This site asks a binder to cover greasy patches while satisfying the charged and polar groups that lie among them. It runs across a helix, neighbouring strands and a few loops, where leucine, alanine, phenylalanine and proline sit close to arginines, glutamines and acidic side chains. The target is a DUF3293 domain-containing protein from Granulosicoccus antarcticus.

The target sequence is: MSLEGVYRGARYCVEGDEPFVMRVGQFSDALQRVYQSHRCQSAAFLTAANPGGVKISDTDNLQAEAKLQRDITSMRYTAFPGIGLDGDEKSDWPGERSLLVLGIVYQEAIRIGTSFDQLAIIWCDKDAVPQLLMLNTDTDLPNTNNEAVM

The starting design, an 81-residue minibinder, is: MRYLSEGAAFEDVVEFFESSENAIAAVTDDFLVGLVEDEDGTYYVKEIDKDGEGEVIELDADEASLWSFSIASFIAEEERR

Here is the predicted structure of the unmutated complex.
């Protein structure tokens, strides 16, 4: 299974008082309720763990996660804690700590994921259907999927 | 707040967080990130490495809740290893 296929099949778990699971391409009624209660129309599921898809030391992951959380705090975004898990429930892969960041702008979500060398992020537009965005390499070629086509 | 100040030594900060009931920290050999509530009820995050480099961030209650969850999750993950 390709790396993109693994990410597309993963479980994007949001924690908190009313926890829920997001899946790529599936409408999330729970996310839509979060949009309503927080008066926002977008979200991104972001991680700083294992940059480049390469497992790193506990110290480096802790530092990277602390930096992501510091960045989100300084930008004044509301966020929920989360964890990305393998789509196969039999998998014992420990997952990647993540944040569901509410109300973030599309380009800012990409910039943050890129700044932590992430291979992909999960982007949620106003339709509350999570999308897998594979992040480009260092080549600055905008691949603009114009969401305003609708 | 001496342990929140610039110039605090890593080992002293670790000892503070390990001895304080108003604090929680994730600690490795080389790095600490911790959340503490001071006597006035104000929340702070402290980050520090072995060279004494780090950050101090004042938080509101919602920010502190997120940080507390994240730090607790790191601690729990270490215990599972």
């Amino acid at each position: 299974m390709s790396l993109e296929g693994v990410y597309r099949g993963a479980r994007y778990c949001v924690e908190g008082d009313e926890p829920f699971v997001m899946r790529v391409g599936q409408f999330s009624d729970a996310l839509q309720r979060v949009y309503q209660s927080h008066r926002c129309q977008s979200a991104a599921f972001l991680t700083a763990a294992n940059p480049g898809g390469v497992k790193i030391s506990d110290t480096d992951n802790l530092q990277a996660e602390a930096k992501l959380q510091r960045d989100i705090t300084s930008m004044r975004y509301t966020a929920f804690p989360g964890i990305g898990l393998d789509g196969d429930e039999k998998s014992d892969w420990p997952g990647e700590r993540s944040l569901l960041v509410l109300g973030i702008v599309y380009q800012e979500a990409i910039r943050i994921g890129t700044s932590f060398d992430q291979l992909a992020i999960i982007w949620c537009d106003k339709d509350a259907v999570p999308q897998l965005l594979m992040l480009n390499t260092d080549t600055d070629l905008p691949n603009t999927n114009n969401e305003a086509v609708m | 707040m001496r342990y929140l100040s610039e110039g605090a030594a890593f080992e002293d900060v670790v000892e503070f967080f390990e001895s304080s009931e108003n604090a929680i920290a994730a600690v490795t050999d080389d790095f600490l990130v911790g959340l503490v509530e001071d006597e006035d009820g104000t929340y702070y995050v402290k980050e520090i490495d072995k060279d004494g480099e780090g950050e101090v961030i004042e938080l509101d209650a919602d920010e502190a809740s997120l940080w507390s969850f994240s730090i607790a999750s790191f601690i729990a993950e270490e215990e599972r290893r």

All structures here are computed, and each outcome comes from comparing predicted complexes, with nothing measured.

The binder uses two surfaces. Its sheet lies against the target's helix, with A26, F31 and V33 on target L62, and E47, E55 and I57 around target R70. Its second helix runs from target T73, past Q69 and the A79 to P81 strand, to R97. Every substitution is in the binder, and each mutant is built on the best design so far and judged against it.

With L59H and S73D, the binder is predicted to fall far short of the starting design. No reliable docking emerges, so only the old contacts can guide us. Binder L59 just grazes target T73, while binder S73 makes a backbone hydrogen bond with target R97. An aspartate might seem to suit that arginine, but the target's acidic E65 is also nearby. Repulsion is one possibility, although the histidine could equally be responsible.

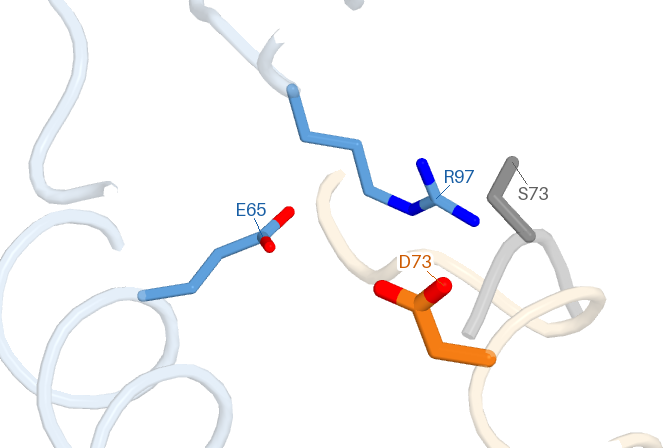
S73D laid onto the earlier design's pose near target E65 and R97, with the old side chain gray, the new one orange and target residues blue. Each close-up shows one of several predicted models, with close polar atoms joined by dashes; only those that persist from model to model count as bonds in the text.

The predicted outcome for E77D with R81P is a wash. The shorter acid still packs against target R97 and keeps the salt bridge. Proline gives up the salt bridge from binder R81 to target D58, which suggests that this pairing at the tip of the chain adds little. The starting design stays.

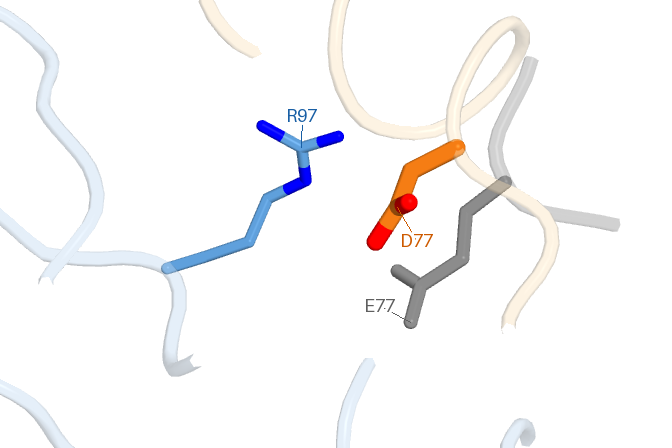
E77D beside target R97.

Under F31L, E55D, L59P and L66S, modelled binding is much worse. The mutant has no convincing pose. Previously, binder F31 covered target L62 and Q63, and binder L66 lay on target Q69, A79 and F80. Shrinking one hydrophobic group and making the other small and polar plausibly weakens both binding surfaces, but the four changes cannot be separated.

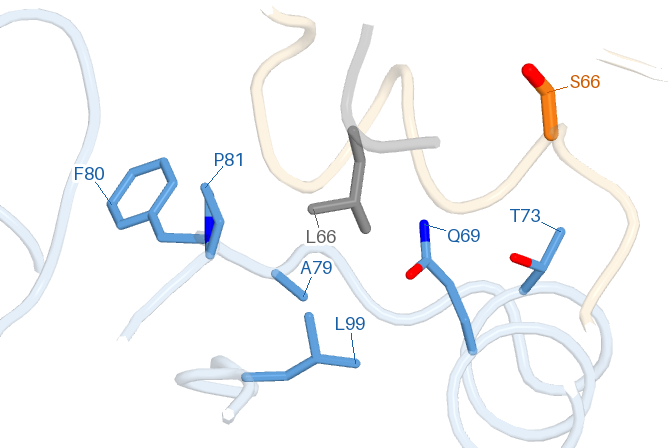
L66S laid onto the earlier design's pose, with target Q69, A79, F80 and P81.

Introducing E55D and F74I lowers the predicted affinity. Binder D55 actually gains a salt bridge to target R70. Isoleucine still touches target L62 and R97 but loses the phenylalanine's contact with E65, and binder E47 and E77 stop packing against their respective arginines. A beta-branched residue may sit awkwardly in this helix, and the extra ion pair is evidently not enough to compensate.

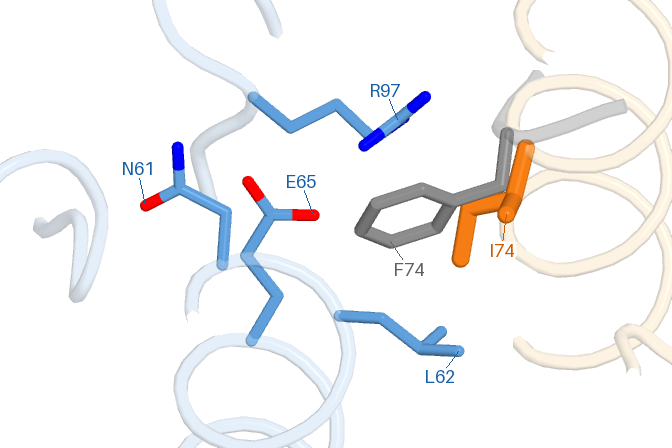
F74I near target L62, E65 and R97.

With S70N and F74A, the binder is predicted to outperform the starting design. Asparagine keeps the serine's hydrogen bond to target Q69 and now packs against it too. Alanine hardly reaches target L62 and R97, and binder E77 again loses its packing on R97. Perhaps removing the ring lets the helix settle, or perhaps the fuller amide pairing outweighs the lost surface. Both substitutions go forward in the new best design so far.

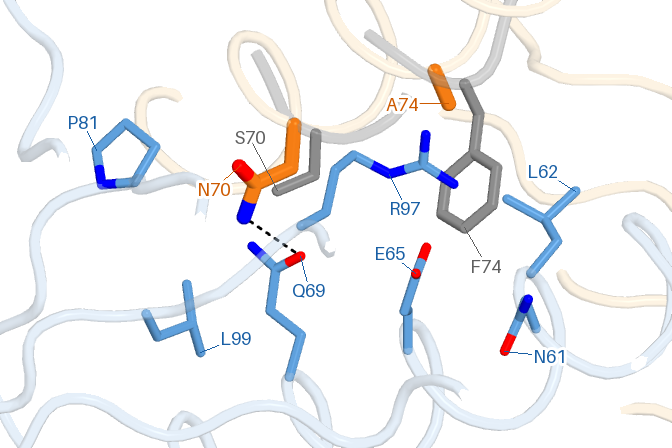
S70N and F74A, with target L62, E65, Q69 and R97.

For F31Y with W67Y, the computed result is a loss. Binder Y31 keeps the phenylalanine's contacts with target L62, Q63 and A66, and binder T28 picks up target D58. The clearer change is at binder position 67, where tryptophan packed on target Q69 and R70 and hydrogen-bonded to T73. Tyrosine retains only Q69. The indole's broad face and NH donor look hard to replace, though the added hydroxyl at 31 may also cost something.

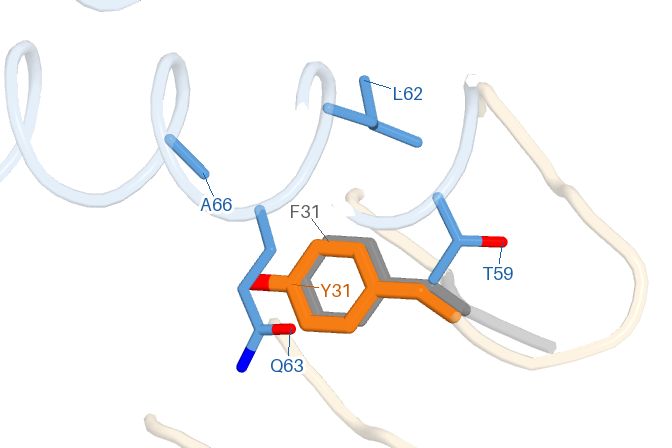
F31Y among target T59, L62, Q63 and A66.

Under E63D and S73M, predicted binding is better. Aspartate does what glutamate did, packing on target T73 and pairing with R76. Serine had by now only a marginal contact with target R97, whereas methionine lies against both R97 and E15. A flexible, nonpolar chain suits the aliphatic stems of these charged residues, so it is the likelier source of the gain. Binder F31 slips off target A66, but the pair is carried forward.

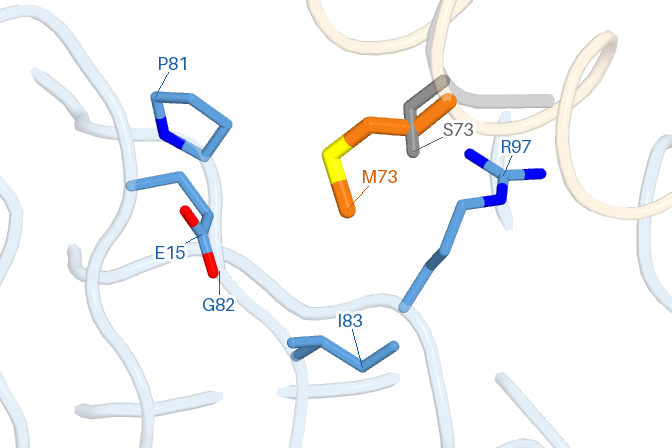
S73M with target E15, P81 and R97.

Introducing D49L and L66I sharply reduces the predicted affinity. Binder L49 gains packing on target Q63, and binder F31 regains target A66. However, leucine at binder position 66 spanned target Q69, A79, F80 and P81, and isoleucine reaches only A79 and P81. Binder E55 also leaves target R70, and binder D60 and D63 lose their salt bridges to target R76. Moving the branch next to the backbone may spoil the fit and shift the helix, although D49L could share the blame.

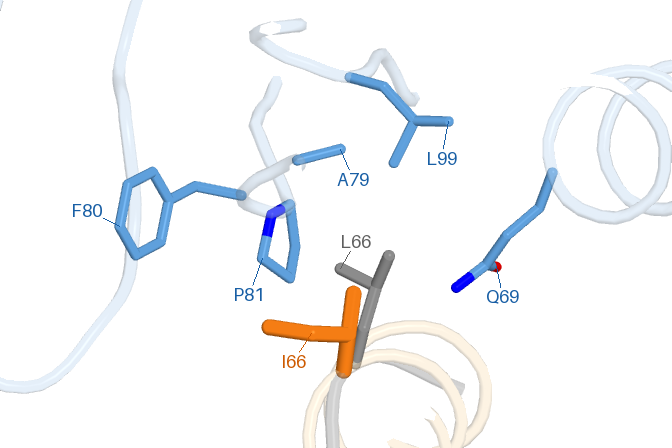
L66I against target Q69, A79, F80 and P81.

With F31W, D63H, W67Y and A74W, the binder is predicted to do far worse than the best design so far. The new tryptophans both find partners, W31 adding target A66 and W74 packing on target L62 and R97. Binder H63 trades the salt bridge with target R76 for a hydrogen bond to the Y77 backbone. Binder Y67 bonds to the backbone of target R70 but loses its packing there and the bond to T73. Three other links disappear: binder T28's hydrogen bond to target T59, binder D60's salt bridge to target R76, and binder L66's packing on target A79. I suspect the added bulk displaces a well-seated interface.

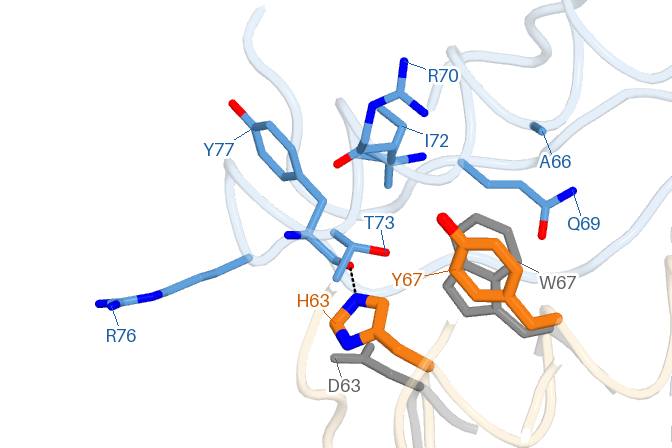
W67Y and D63H, with target Q69, R70, T73, R76 and Y77.

G7D with A61K comes out about even in the prediction. Neither position has a consistent contact with the target before or after, so the new charges have no obvious partner there. This mutant is not kept.

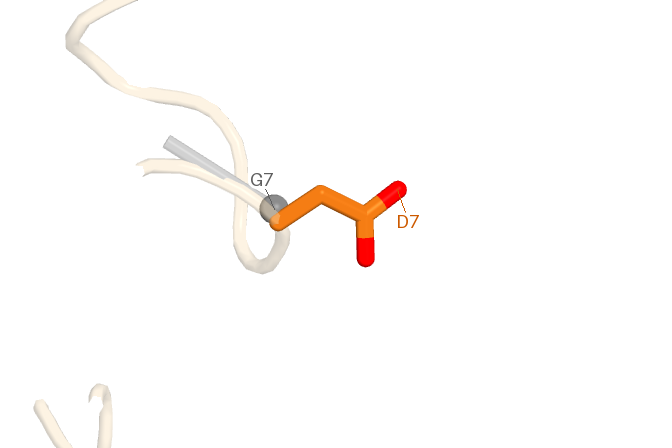
G7D, with no target residue close enough to be drawn.

Under G7D, S20N, I57L and E78L, modelled binding improves. The first two stay clear of the target. Binder position 57 moves its packing from target R70 to T73, and binder L78 reaches target D58, which the glutamate did not engage. Removing an acid near an aspartate is sensible electrostatically. Binder T28, F31 and A74 also gain packing, on target D58, A66 and R97 respectively. The two leucines seem the likely contributors, though neither is tested alone, and all four substitutions go forward.

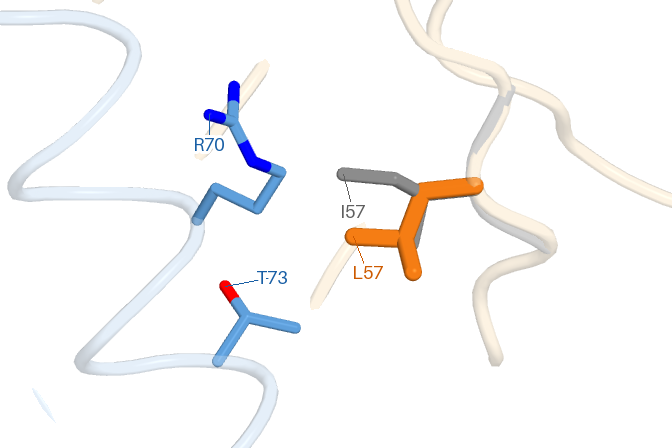
I57L beside target R70 and T73.

Introducing V33Q and E47D causes a large drop in predicted affinity. The model cannot place this binder with confidence. Binder V33 had packed on target L62 and A66, where a polar amide would be a poor match. Binder E47 had formed a salt bridge to target R70, which a shorter acid might not reach. Either could explain the result.

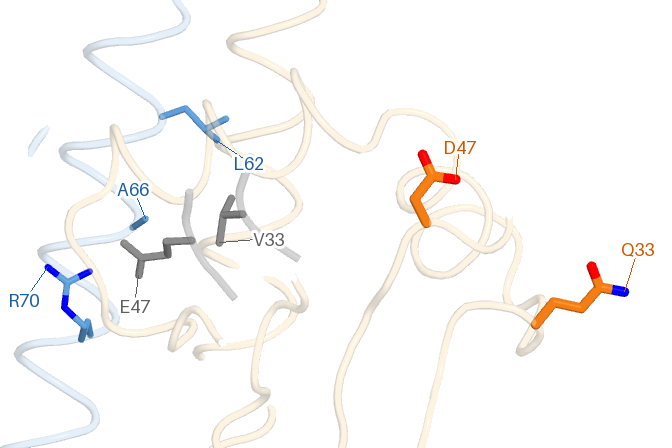
V33Q and E47D laid onto the earlier design's pose, with target L62, A66 and R70.

With E18R and D62S, the binder is predicted to perform much like the best design so far. Both positions are on binder helices but make no lasting target contact, so even a charge reversal appears tolerated. Neither change is retained.

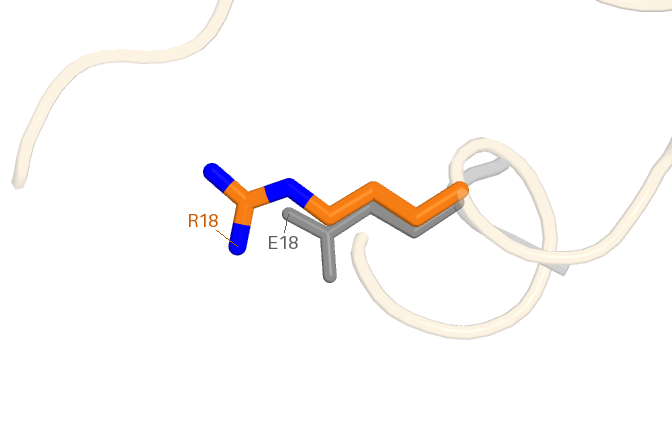
E18R, with no target residue near enough to show.

For E18R with E53D, the computed outcome is essentially a tie. Binder position 53, on a strand, is also out of contact with either acid, consistent with the target being indifferent to these outer positions. The best design so far stands.

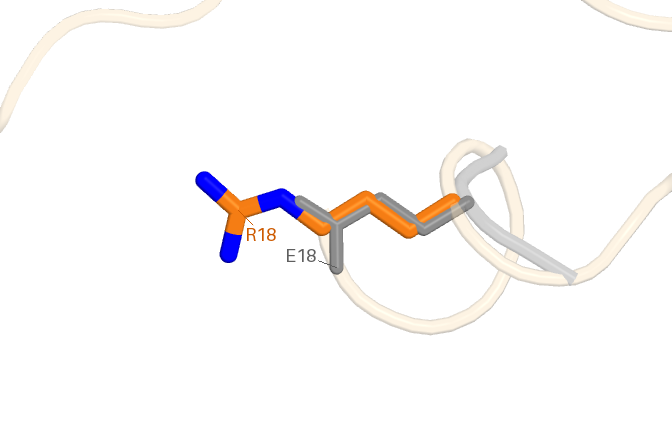
E18R in this mutant, again with no target residue in range.

Under F31T, E47V, D49F and L57I, predicted binding is far weaker. There is no trustworthy pose to inspect. The substitutions remove the binder's ring from target L62, Q63 and A66, take away the acid paired with target R70, and reverse the leucine change beside target T73. They also put a large ring where binder D49 only brushed target Q63. So much of the sheet's binding face changes that no single cause can be picked out.

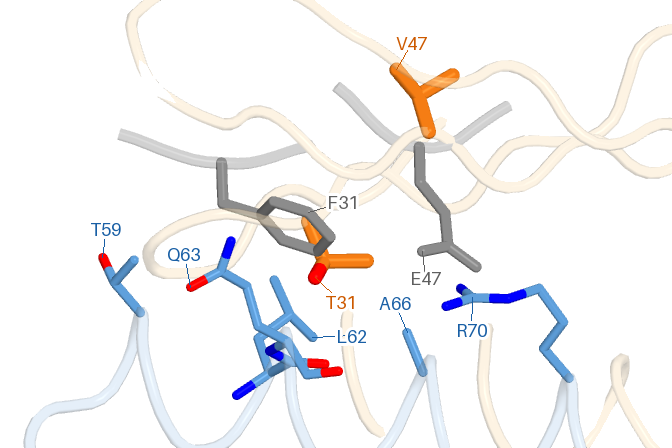
F31T and E47V laid onto the earlier design's pose, with target L62, Q63, A66 and R70.

Introducing A74L and R81Q decreases the modelled affinity. Leucine adds target L62 and E65 to the alanine's contact with R97, recovering the partners of the original phenylalanine. Glutamine replaces the arginine's packing and salt bridge on target D58 with a hydrogen bond, while removing a positive charge near target K55. Since losing R81 was tolerated in an earlier background, I lean toward crowding at binder position 74 as the cause, despite the extra contacts.

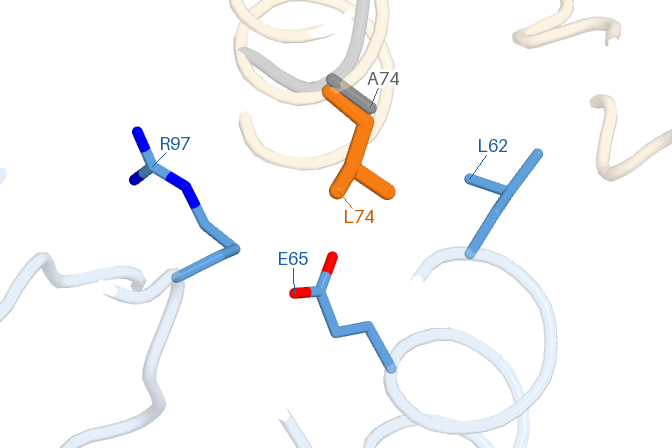
A74L near target L62, E65 and R97.

The best design overall carries G7D, S20N, I57L, E63D, S70N, S73M, F74A and E78L. It is predicted to bind far better than the starting design, with a confidently modelled interface.

Its sequence is: MRYLSEDAAFEDVVEFFESNENAIAAVTDDFLVGLVEDEDGTYYVKEIDKDGEGEVLELDADDASLWSFNIAMAIAELERR

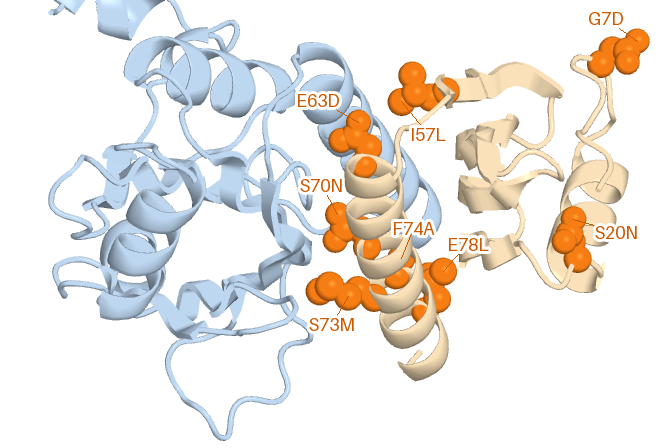
The whole final complex, with the target pale blue, the binder pale orange and side chains that differ from the start as orange spheres.

The predictions favor a binder that holds the target's helix and the adjoining strands together, though the substitutions came in groups and each positional preference is an inference. On the binder's sheet, they favor F31 and V33 as nonpolar cover for target L62 and A66, a full-length glutamate at 47 for target R70, and leucine at 57 against target T73. On the binder's helix, they favor L66 on target A79 to P81, W67 across target Q69, R70 and T73, and an amide at 70 facing target Q69. Further along, the preferred binder residues are methionine at 73 against target E15 and R97, a small residue at 74, an acid at 77 for target R97, and leucine at 78 beside target D58.

The changes to avoid, on this computed evidence, are polar or smaller groups on the nonpolar patches, isoleucine at binder position 66, tyrosine at 67 and renewed bulk at 74. Charge changes away from the interface make little predicted difference, and added contacts do not seem to help when they come at the expense of this central fit.